# Designing a nanobody against bacteriophage lambda NinG

Target, the bacteriophage lambda NinG protein: MSTNKLKSRLDTVFAMFVRLRDALPGGAFKCISCGRLLPFEQSDCGHYINRQHMATRFNEKNCNAQCRKCNRFDEGNIQGYRRGLIAKYGEPTVLMLEAMKNQINKISDFEYRAMIDYYRKEVKRLKKEKLIR

Starting nanobody (both chains are numbered sequentially): DVQLVESGGGLVQPGGSLRLSCAASGDTSGINLFGWYRQAPGKQRELVATINSGGIPDYADSVKGRFTISRDNAKNTVYLQMNSLRPEDTAVYYCNAQYKLSPSRKKYYWGQGTLVTVSS

Co-folded model of the target and the binder:
Amino acid sequence: MSTNKLKSRLDTVFAMFVRLRDALPGGAFKCISCGRLLPFEQSDCGHYINRQHMATRFNEKNCNAQCRKCNRFDEGNIQGYRRGLIAKYGEPTVLMLEAMKNQINKISDFEYRAMIDYYRKEVKRLKKEKLIR
Amino acid sequence: DVQLVESGGGLVQPGGSLRLSCAASGDTSGINLFGWYRQAPGKQRELVATINSGGIPDYADSVKGRFTISRDNAKNTVYLQMNSLRPEDTAVYYCNAQYKLSPSRKKYYWGQGTLVTVSS
């Protein structure tokens, strides 16, 4: 399997992990950027530092459940997102993410496979915990 | 471990009111969010309301303005005041506690449920 196919597979399973991690039981979530309580099906995996930056693309703190309006129409609602991250993790974490974005991060095929396996197991566990199919 | 026990369910006419209680016991020190959920026959369990450790509530759209979640920290008890009840509010109501193990890891505890029936 090519590295690009492995990356795409990790993108998919990691996005589901983020959405499930941030979900409340019974199929709801609160948007990281606007705070609205919405159905799980309306969640995206929103990246604070843009997903083009590999140093943070699969960083669990850089990725949070975000509603479609904020993610797709309000250019990520970056101000709301930053406030949400500070509330969740503290400002030092946010400053560290901002400092990391230009770092080079090459992920090996072995690392991709390990992450895919790890997040597949986490997705299975979280679906059960959150009562989500 | 955390134990949650709901009470206050019953039969009520449309337009009536009920107050649900959820008593928490055991190791409650890590609870950062309480919630009320409900499950009608044949439907998935759905969120009704949450309240965080700072007392900030949040509500599903279907109950805004009619239901109020509150907590008494001294008693480790969470309440759901349900006003203007409708037949579609009929469900088993469950208390839930989100226990924070770390910023990224949470554990959930459920009560046994209390039945609310809204019927003429």
């Amino acid at each position: 399997m090519s590295t690009n196919k492995l990356k795409s597979r990790l993108d998919t399973v990691f996005a589901m992990f983020v959405r499930l991690r941030d979900a409340l039981p019974g199929g709801a979530f609160k948007c990281i950027s606007c705070g609205r309580l919405l159905p799980f099906e309306q969640s995206d995996c929103g990246h604070y530092i843009n997903r083009q930056h590999m140093a943070t693309r699969f960083n669990e703190k850089n990725c949070n459940a975000q509603c479609r309006k904020c993610n797709r129409f309000d250019e990520g609602n970056i101000q709301g997102y930053r406030r949400g991250l500070i509330a969740k993790y503290g400002e030092p974490t946010v400053l560290m993410l901002e400092a990391m974005k230009n770092q080079i991060n090459k992920i090996s095929d072995f690392e991709y496979r390990a992450m895919i396996d790890y997040y597949r197991k986490e997705v299975k566990r979280l679906k059960k915990e959150k009562l989500i199919r | 471990d955390v134990q949650l026990v709901e009470s206050g369910g019953g039969l009520v006419q449309p337009g009536g009111s009920l107050r649900l209680s959820c008593a928490a016991s055991g190791d409650t020190s890590g609870i950062n969010l309480f919630g009320w959920y409900r499950q009608a026959p044949g439907k998935q369990r759905e969120l009704v309301a949450t309240i965080n450790s700072g007392g900030i509530p949040d509500y599903a759209d279907s109950v805004k303005g009619r239901f109020t979640i509150s907590r008494d920290n001294a008693k480790n008890t969470v309440y759901l005041q349900m006003n203007s009840l409708r037949p579609e509010d009929t469900a088993v109501y469950y208390c839930n506690a989100q226990y924070k193990l770390s910023p990224s890891r949470k554990k959930y505890y459920w009560g046994q449920g209390t039945l609310v029936t809204v019927s003429s």

Every structure and binding outcome here is a computational prediction; nothing has been measured in an assay.

## Round 1: L33->A and P103->G

Does the L33->A, P103->G variant bind more tightly than the running best, for now the starting nanobody?

Prediction: No, far less tightly.

Binder L33 in CDR1 grazes target L24, while P103 in CDR3 rests against target Y89. The variant has no reliable docked position. Both substitutions remove nonpolar surface, and glycine may also loosen the loop.

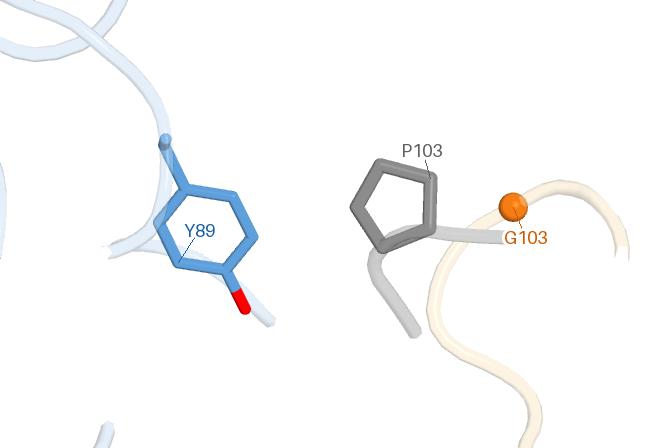
P103->G near target Y89, overlaid on the earlier pose, with the old side chain gray, the new orange and target residues blue. Throughout, dashed lines are the polar contacts of just the one model drawn; the description keeps to bonds found in a majority of the models.

## Round 2: D58->E and Y59->H

Would D58->E with Y59->H be expected to raise or lower binding?

Prediction: Lower it, most likely by a lot.

In CDR2, D58 forms a salt bridge with target K30. Glutamate keeps the charge but only brushes K30, perhaps because it is too long. Position 59 skims target L37 either way, and a new hydrogen bond from binder Y37 to the target P25 backbone does not compensate.

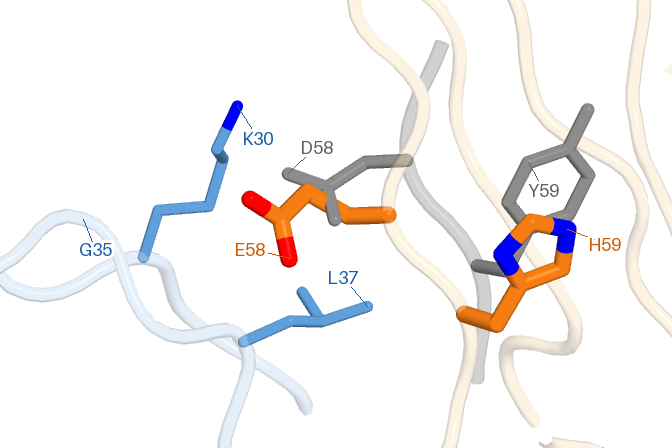
D58->E and Y59->H with target K30, G35 and L37.

## Round 3: N52->D and P103->D

Is the effect of N52->D with P103->D on affinity enhancing, neutral or detrimental?

Prediction: Enhancing, and this variant becomes the running best.

D103 keeps proline's contact with target Y89 and adds a salt bridge to target K61. Position 52 in CDR2 makes no lasting contact either way, so the new charge pair is the likelier cause. The gain comes although binder D58 loses its bridge to target K30 and binder R105 now sits near the like-charged target R125.

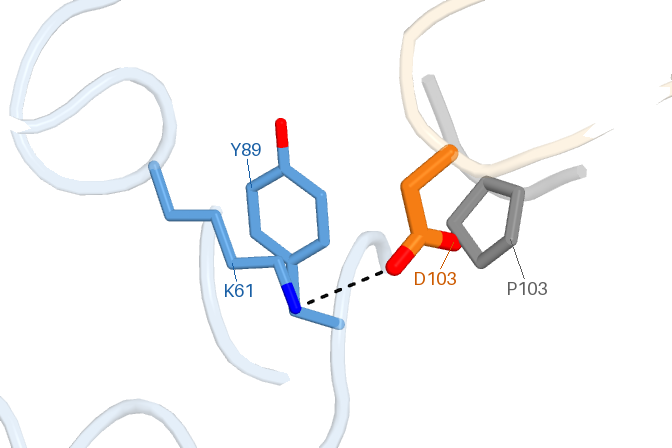
P103->D with target K61 and Y89.

## Round 4: S104->G and Y108->S

Might the S104->G, Y108->S variant bind more poorly?

Prediction: Yes, much poorer binding is expected.

In CDR3, Y108 lies against target P25, E129 and K130, while S104 just reaches target R21 and E60. The variant finds no dependable pose. Serine probably cannot cover the patch that tyrosine's ring does, and glycine may add unwanted flexibility.

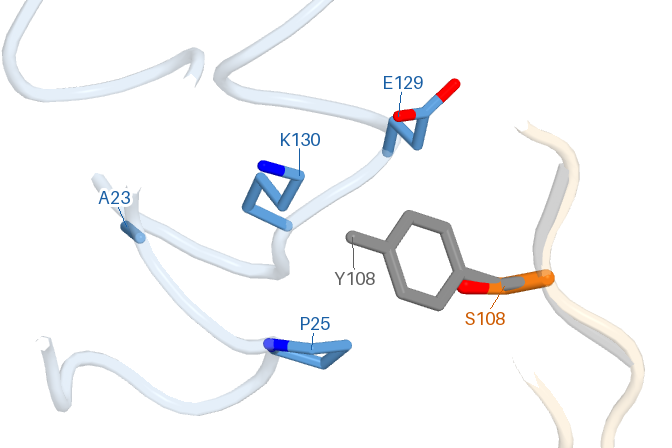
Y108->S overlaid on the earlier pose, with target A23, P25, E129 and K130.

## Round 5: S104->P and R105->Y

How do S104->P and R105->Y alter the way the binder recognises the target?

Prediction: Recognition worsens sharply.

Despite the nearby target R125, binder R105 hydrogen-bonds to target Y118 and pairs with target E122. Tyrosine cannot supply that positive charge, and proline at the lightly engaged position 104 may distort CDR3. Either could explain why no convincing complex emerges.

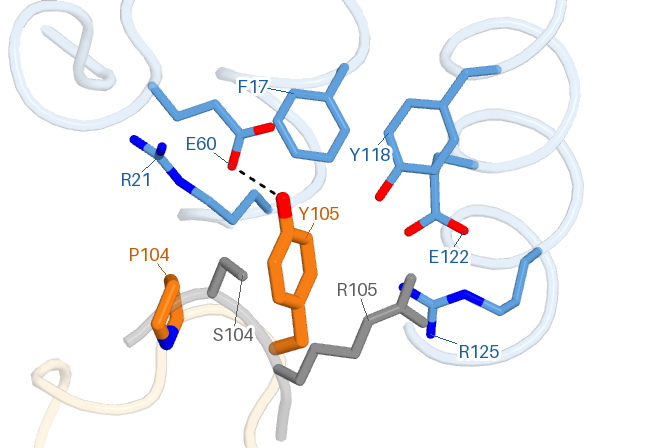
R105->Y and S104->P with target R21, E60, Y118, E122 and R125.

## Round 6: N96->V and Y108->V

Would the N96->V, Y108->V variant outcompete the running best?

Prediction: No, it would plausibly lose by a wide margin.

N96, at the base of CDR3, only grazes target P25, whereas Y108 spans target P25, E129 and K130. The variant cannot be docked with confidence. Valine is nonpolar but probably too short to replace the ring.

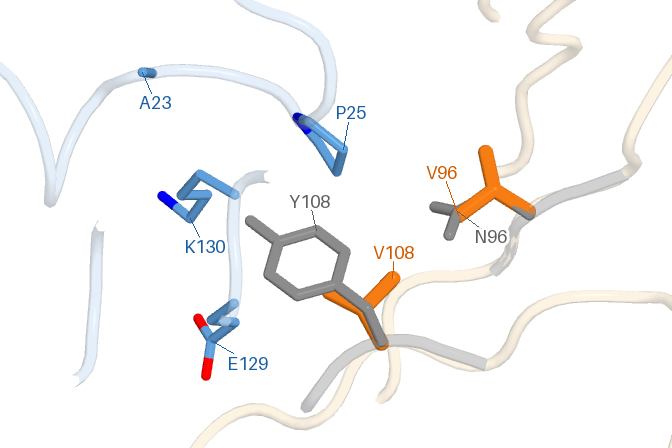
Y108->V and N96->V overlaid on the earlier pose, with target P25, E129 and K130.

## Round 7: D58->R and Y108->Q

Does the D58->R, Y108->Q variant bind more tightly than the running best?

Prediction: No, much less tightly.

Binder D58 currently rests on target L37, and arginine there could repel the nearby target K30. Glutamine at 108 offers length but no ring to lay against target P25. With no trustworthy pose, the two effects cannot be separated.

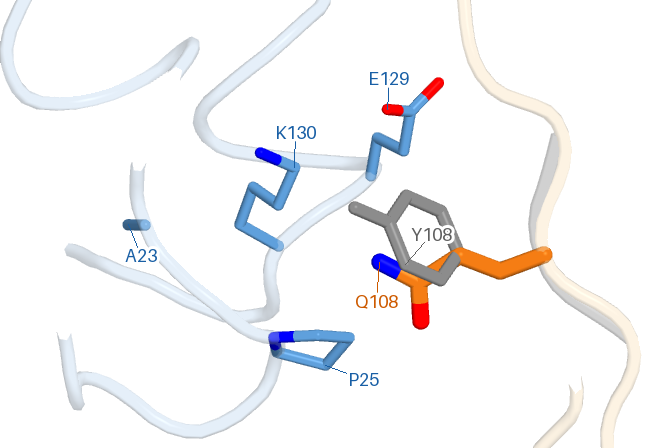
Y108->Q overlaid on the earlier pose, with target P25, E129 and K130.

## Round 8: D103->I and Y108->L

Are D103->I and Y108->L likely to raise or lower binding?

Prediction: Lower it, most likely steeply.

I103 retains target Y89 but loses K61, and L108 retains target E129 and K130 but loses P25. Each hydrophobic replacement thus does only part of the old job. The returning salt bridge between binder D58 and target K30 is not enough.

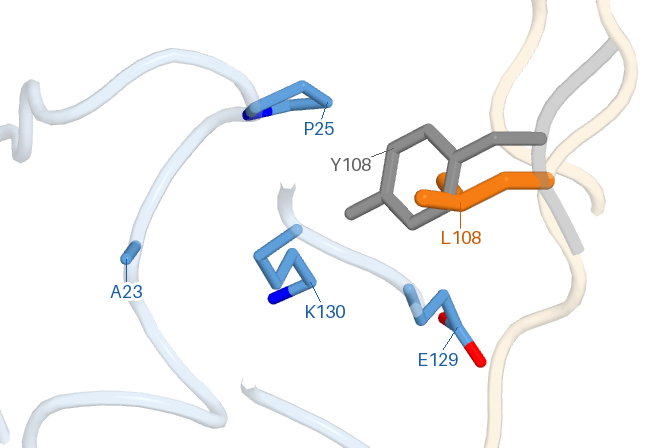
Y108->L with target P25, E129 and K130.

## Round 9: Y59->T and D103->F

How would you classify the effect of Y59->T with D103->F on affinity: enhancing, neutral or detrimental?

Prediction: Detrimental.

F103 lies against target Y89 but has no charge to offer target K61. T59 skims target L37 as tyrosine did, and binder D58 regains its bridge to target K30. Losing the K61 pairing seems the likeliest cost.

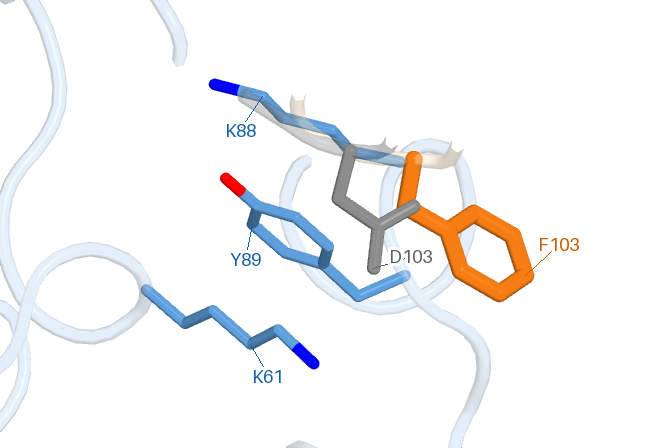
D103->F with target K61, K88 and Y89.

## Round 10: D103->N and R105->D

Should the D103->N, R105->D variant be expected to bind more poorly?

Prediction: Yes, far more poorly.

Asparagine removes the charge that pairs with target K61, and aspartate puts a negative charge where arginine paired with target E122. No reliable pose remains. Any attraction between D105 and target R125 apparently cannot offset giving up both salt bridges.

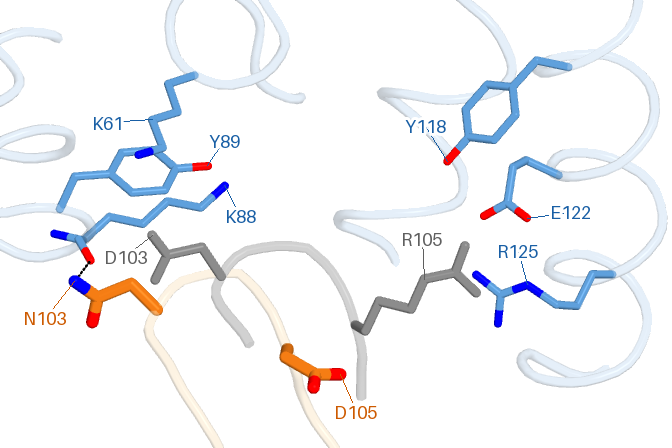
D103->N and R105->D with target K61, Y89, Y118, E122 and R125.

## Round 11: T50->I and Y108->H

What do T50->I and Y108->H do to recognition of the target?

Prediction: Recognition worsens.

In CDR2, I50 turns a glancing contact with target L24 into proper packing, and H108 keeps tyrosine's target partners P25, E129 and K130. These contacts do not explain the decline, though histidine's smaller, more polar ring may fit less well.

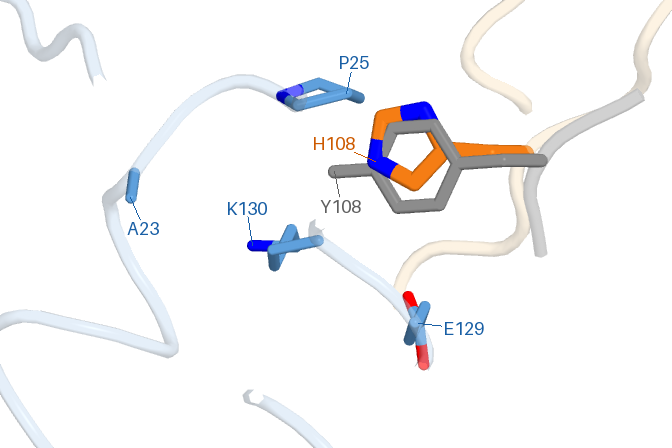
Y108->H with target P25, E129 and K130.

## Round 12: D103->Q and S104->T

Could the D103->Q, S104->T variant outcompete the running best?

Prediction: Plausibly not; they look evenly matched, and the running best stays.

Q103 hydrogen-bonds to target K61 and to the backbone of target Y89, against which it also packs. T104 grazes target K61 instead of R21 and E60, and binder D58 again bridges to target K30. Together, these contacts may stand in for aspartate's salt bridge.

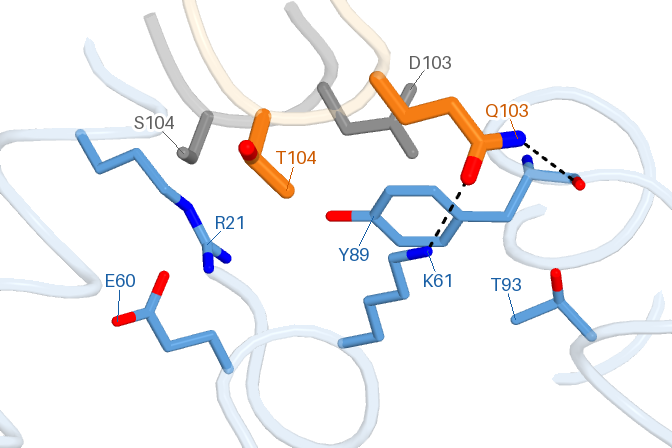
D103->Q and S104->T with target R21, E60, K61 and Y89.

## Round 13: Q98->E and Y99->R

Does the Q98->E, Y99->R variant bind more tightly than the running best?

Prediction: Yes, more tightly, and both substitutions are carried forward.

Neither CDR3 residue gains a contact: position 98 still brushes target L24, and position 99 has no steady partner. Elsewhere, binder D58 recovers its salt bridge with target K30. The benefit may be indirect, perhaps through loop shape, and cannot be assigned to either substitution.

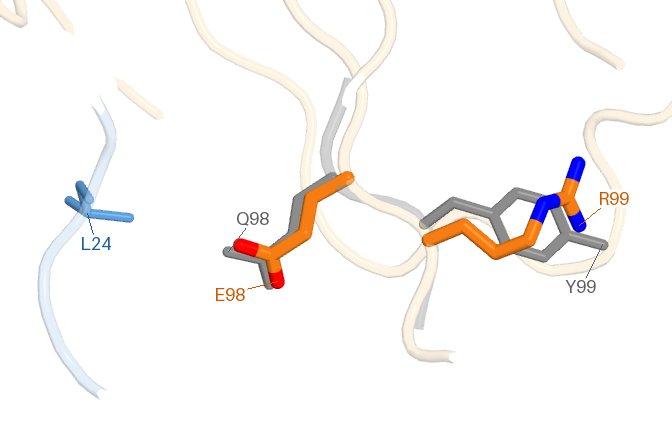
Q98->E and Y99->R with target L24.

## Round 14: D103->K and Y108->F

Relative to the new running best, would D103->K with Y108->F raise or lower binding?

Prediction: Lower it greatly, most likely.

No credible pose is found. Lysine at 103 would face target K61 with a like charge, replacing attraction with repulsion. Phenylalanine keeps the ring that meets target P25, E129 and K130, so the charge reversal is the stronger suspect, though the lost hydroxyl may matter too.

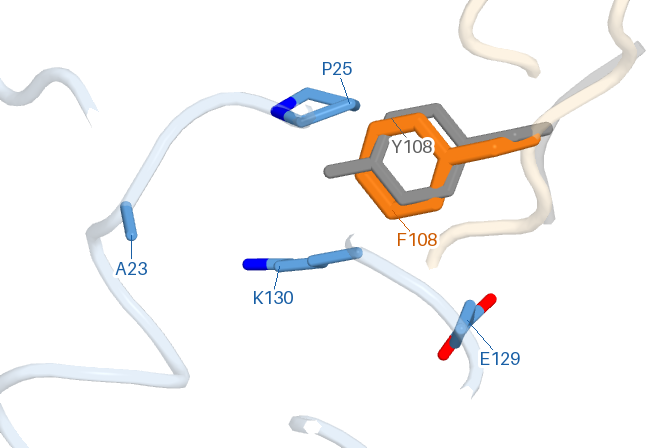
Y108->F with target P25, E129 and K130.

## Round 15: S104->L and K106->H

For affinity, is S104->L with K106->H enhancing, neutral or detrimental?

Prediction: Strongly detrimental.

L104 trades light contact with target R21 and E60 for packing against target K61 and Y89. Position 106 grazes target E129 before and after. The contacts offer no clear explanation, but leucine may crowd the partners of binder D103, and histidine gives up most of a positive charge near E129.

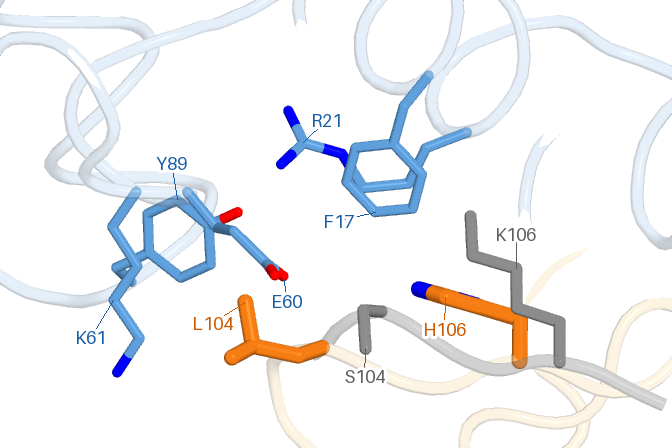
S104->L and K106->H with target R21, E60, K61 and Y89.

## Round 16: G54->S and P57->T

Might the G54->S, P57->T variant bind more poorly?

Prediction: No; binding should be similar, and the running best is kept.

Neither CDR2 position holds a steady contact with the target, before or after, which probably explains the tolerance. Binder D58 gains some packing against target K30 without evident benefit.

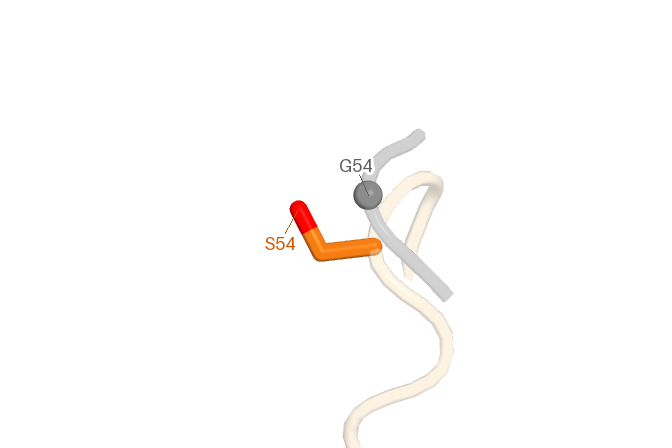
G54->S, with no target residue close enough to be drawn.

## Round 17: Y59->W and Y108->P

How does recognition change with Y59->W and Y108->P?

Prediction: It worsens markedly.

Tryptophan adds bulk where Y59 only skims target L37. Proline removes the aromatic ring lying across target P25, E129 and K130, and constrains the CDR3 backbone. Either might account for the lack of a settled pose.

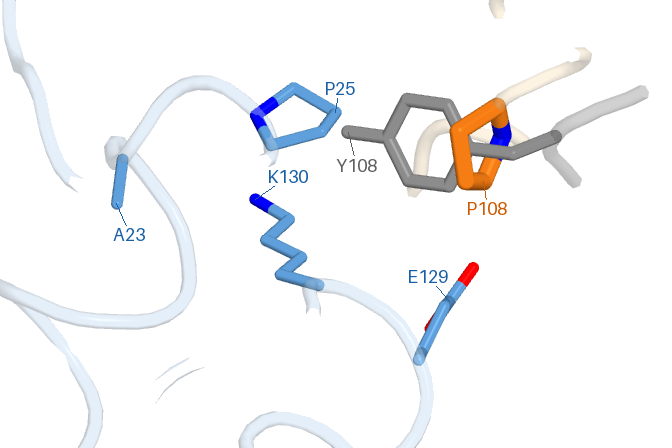
Y108->P with target P25, E129 and K130.

## Round 18: E98->W and D103->I

Would the E98->W, D103->I variant beat the running best to the target?

Prediction: No, it would plausibly lose badly.

The variant has no dependable placement. Isoleucine cannot form aspartate's salt bridge with target K61, and tryptophan may be too bulky where E98 just reaches target L24.

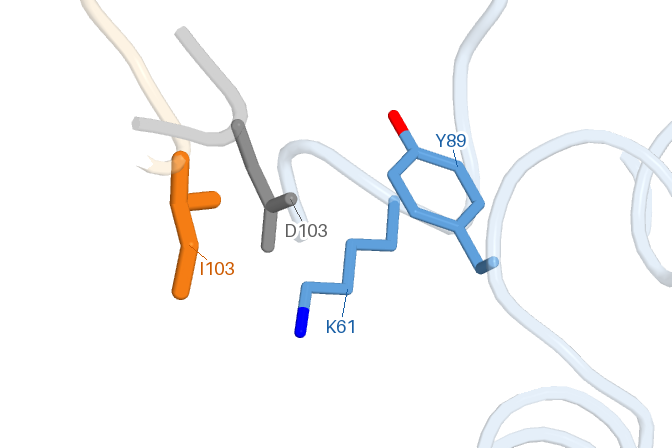
D103->I with target K61 and Y89.

## What the target wants from a binder

The best design comes from round 13 and carries N52->D, Q98->E, Y99->R and P103->D. It has a confidently modelled interface and is predicted to bind far better than the starting nanobody.

Final sequence: DVQLVESGGGLVQPGGSLRLSCAASGDTSGINLFGWYRQAPGKQRELVATIDSGGIPDYADSVKGRFTISRDNAKNTVYLQMNSLRPEDTAVYYCNAERKLSDSRKKYYWGQGTLVTVSS

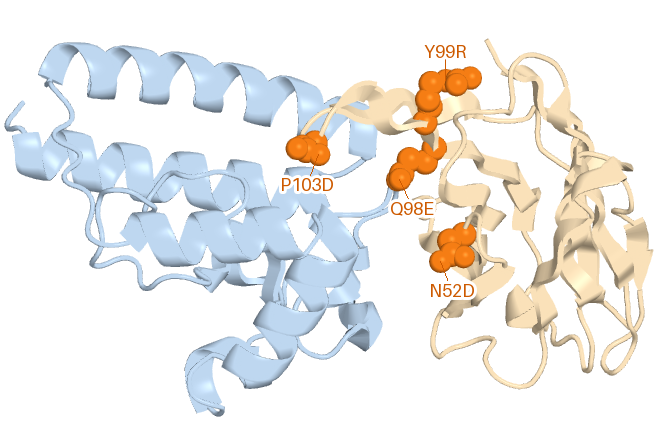
The final complex, target pale blue and binder pale orange, with side chains that differ from the start as orange spheres.

The predictions favor a nonpolar core with well-placed charges around it. In the binder's framework, Y37 and W110 rest on target P25, R45 and W110 on target L131, and L47 on target A28 and L37; none of these is varied. In CDR3, tyrosine is preferred at 108, covering target P25, E129 and K130.

Position 103 favors a polar side chain that engages target K61 while lying against Y89: aspartate, or possibly glutamine. Arginine suits 105, pairing with target E122, and aspartate suits 58, pairing with target K30. Binder E98 and R99 are worth keeping together, though their role is unexplained.

The predictions disfavor replacing Y108, hydrophobic or positive residues at 103, longer side chains at 58, removing the positive charge at 105, and glycine, proline or leucine at 104. Because every round changes two residues, each of these preferences remains an inference.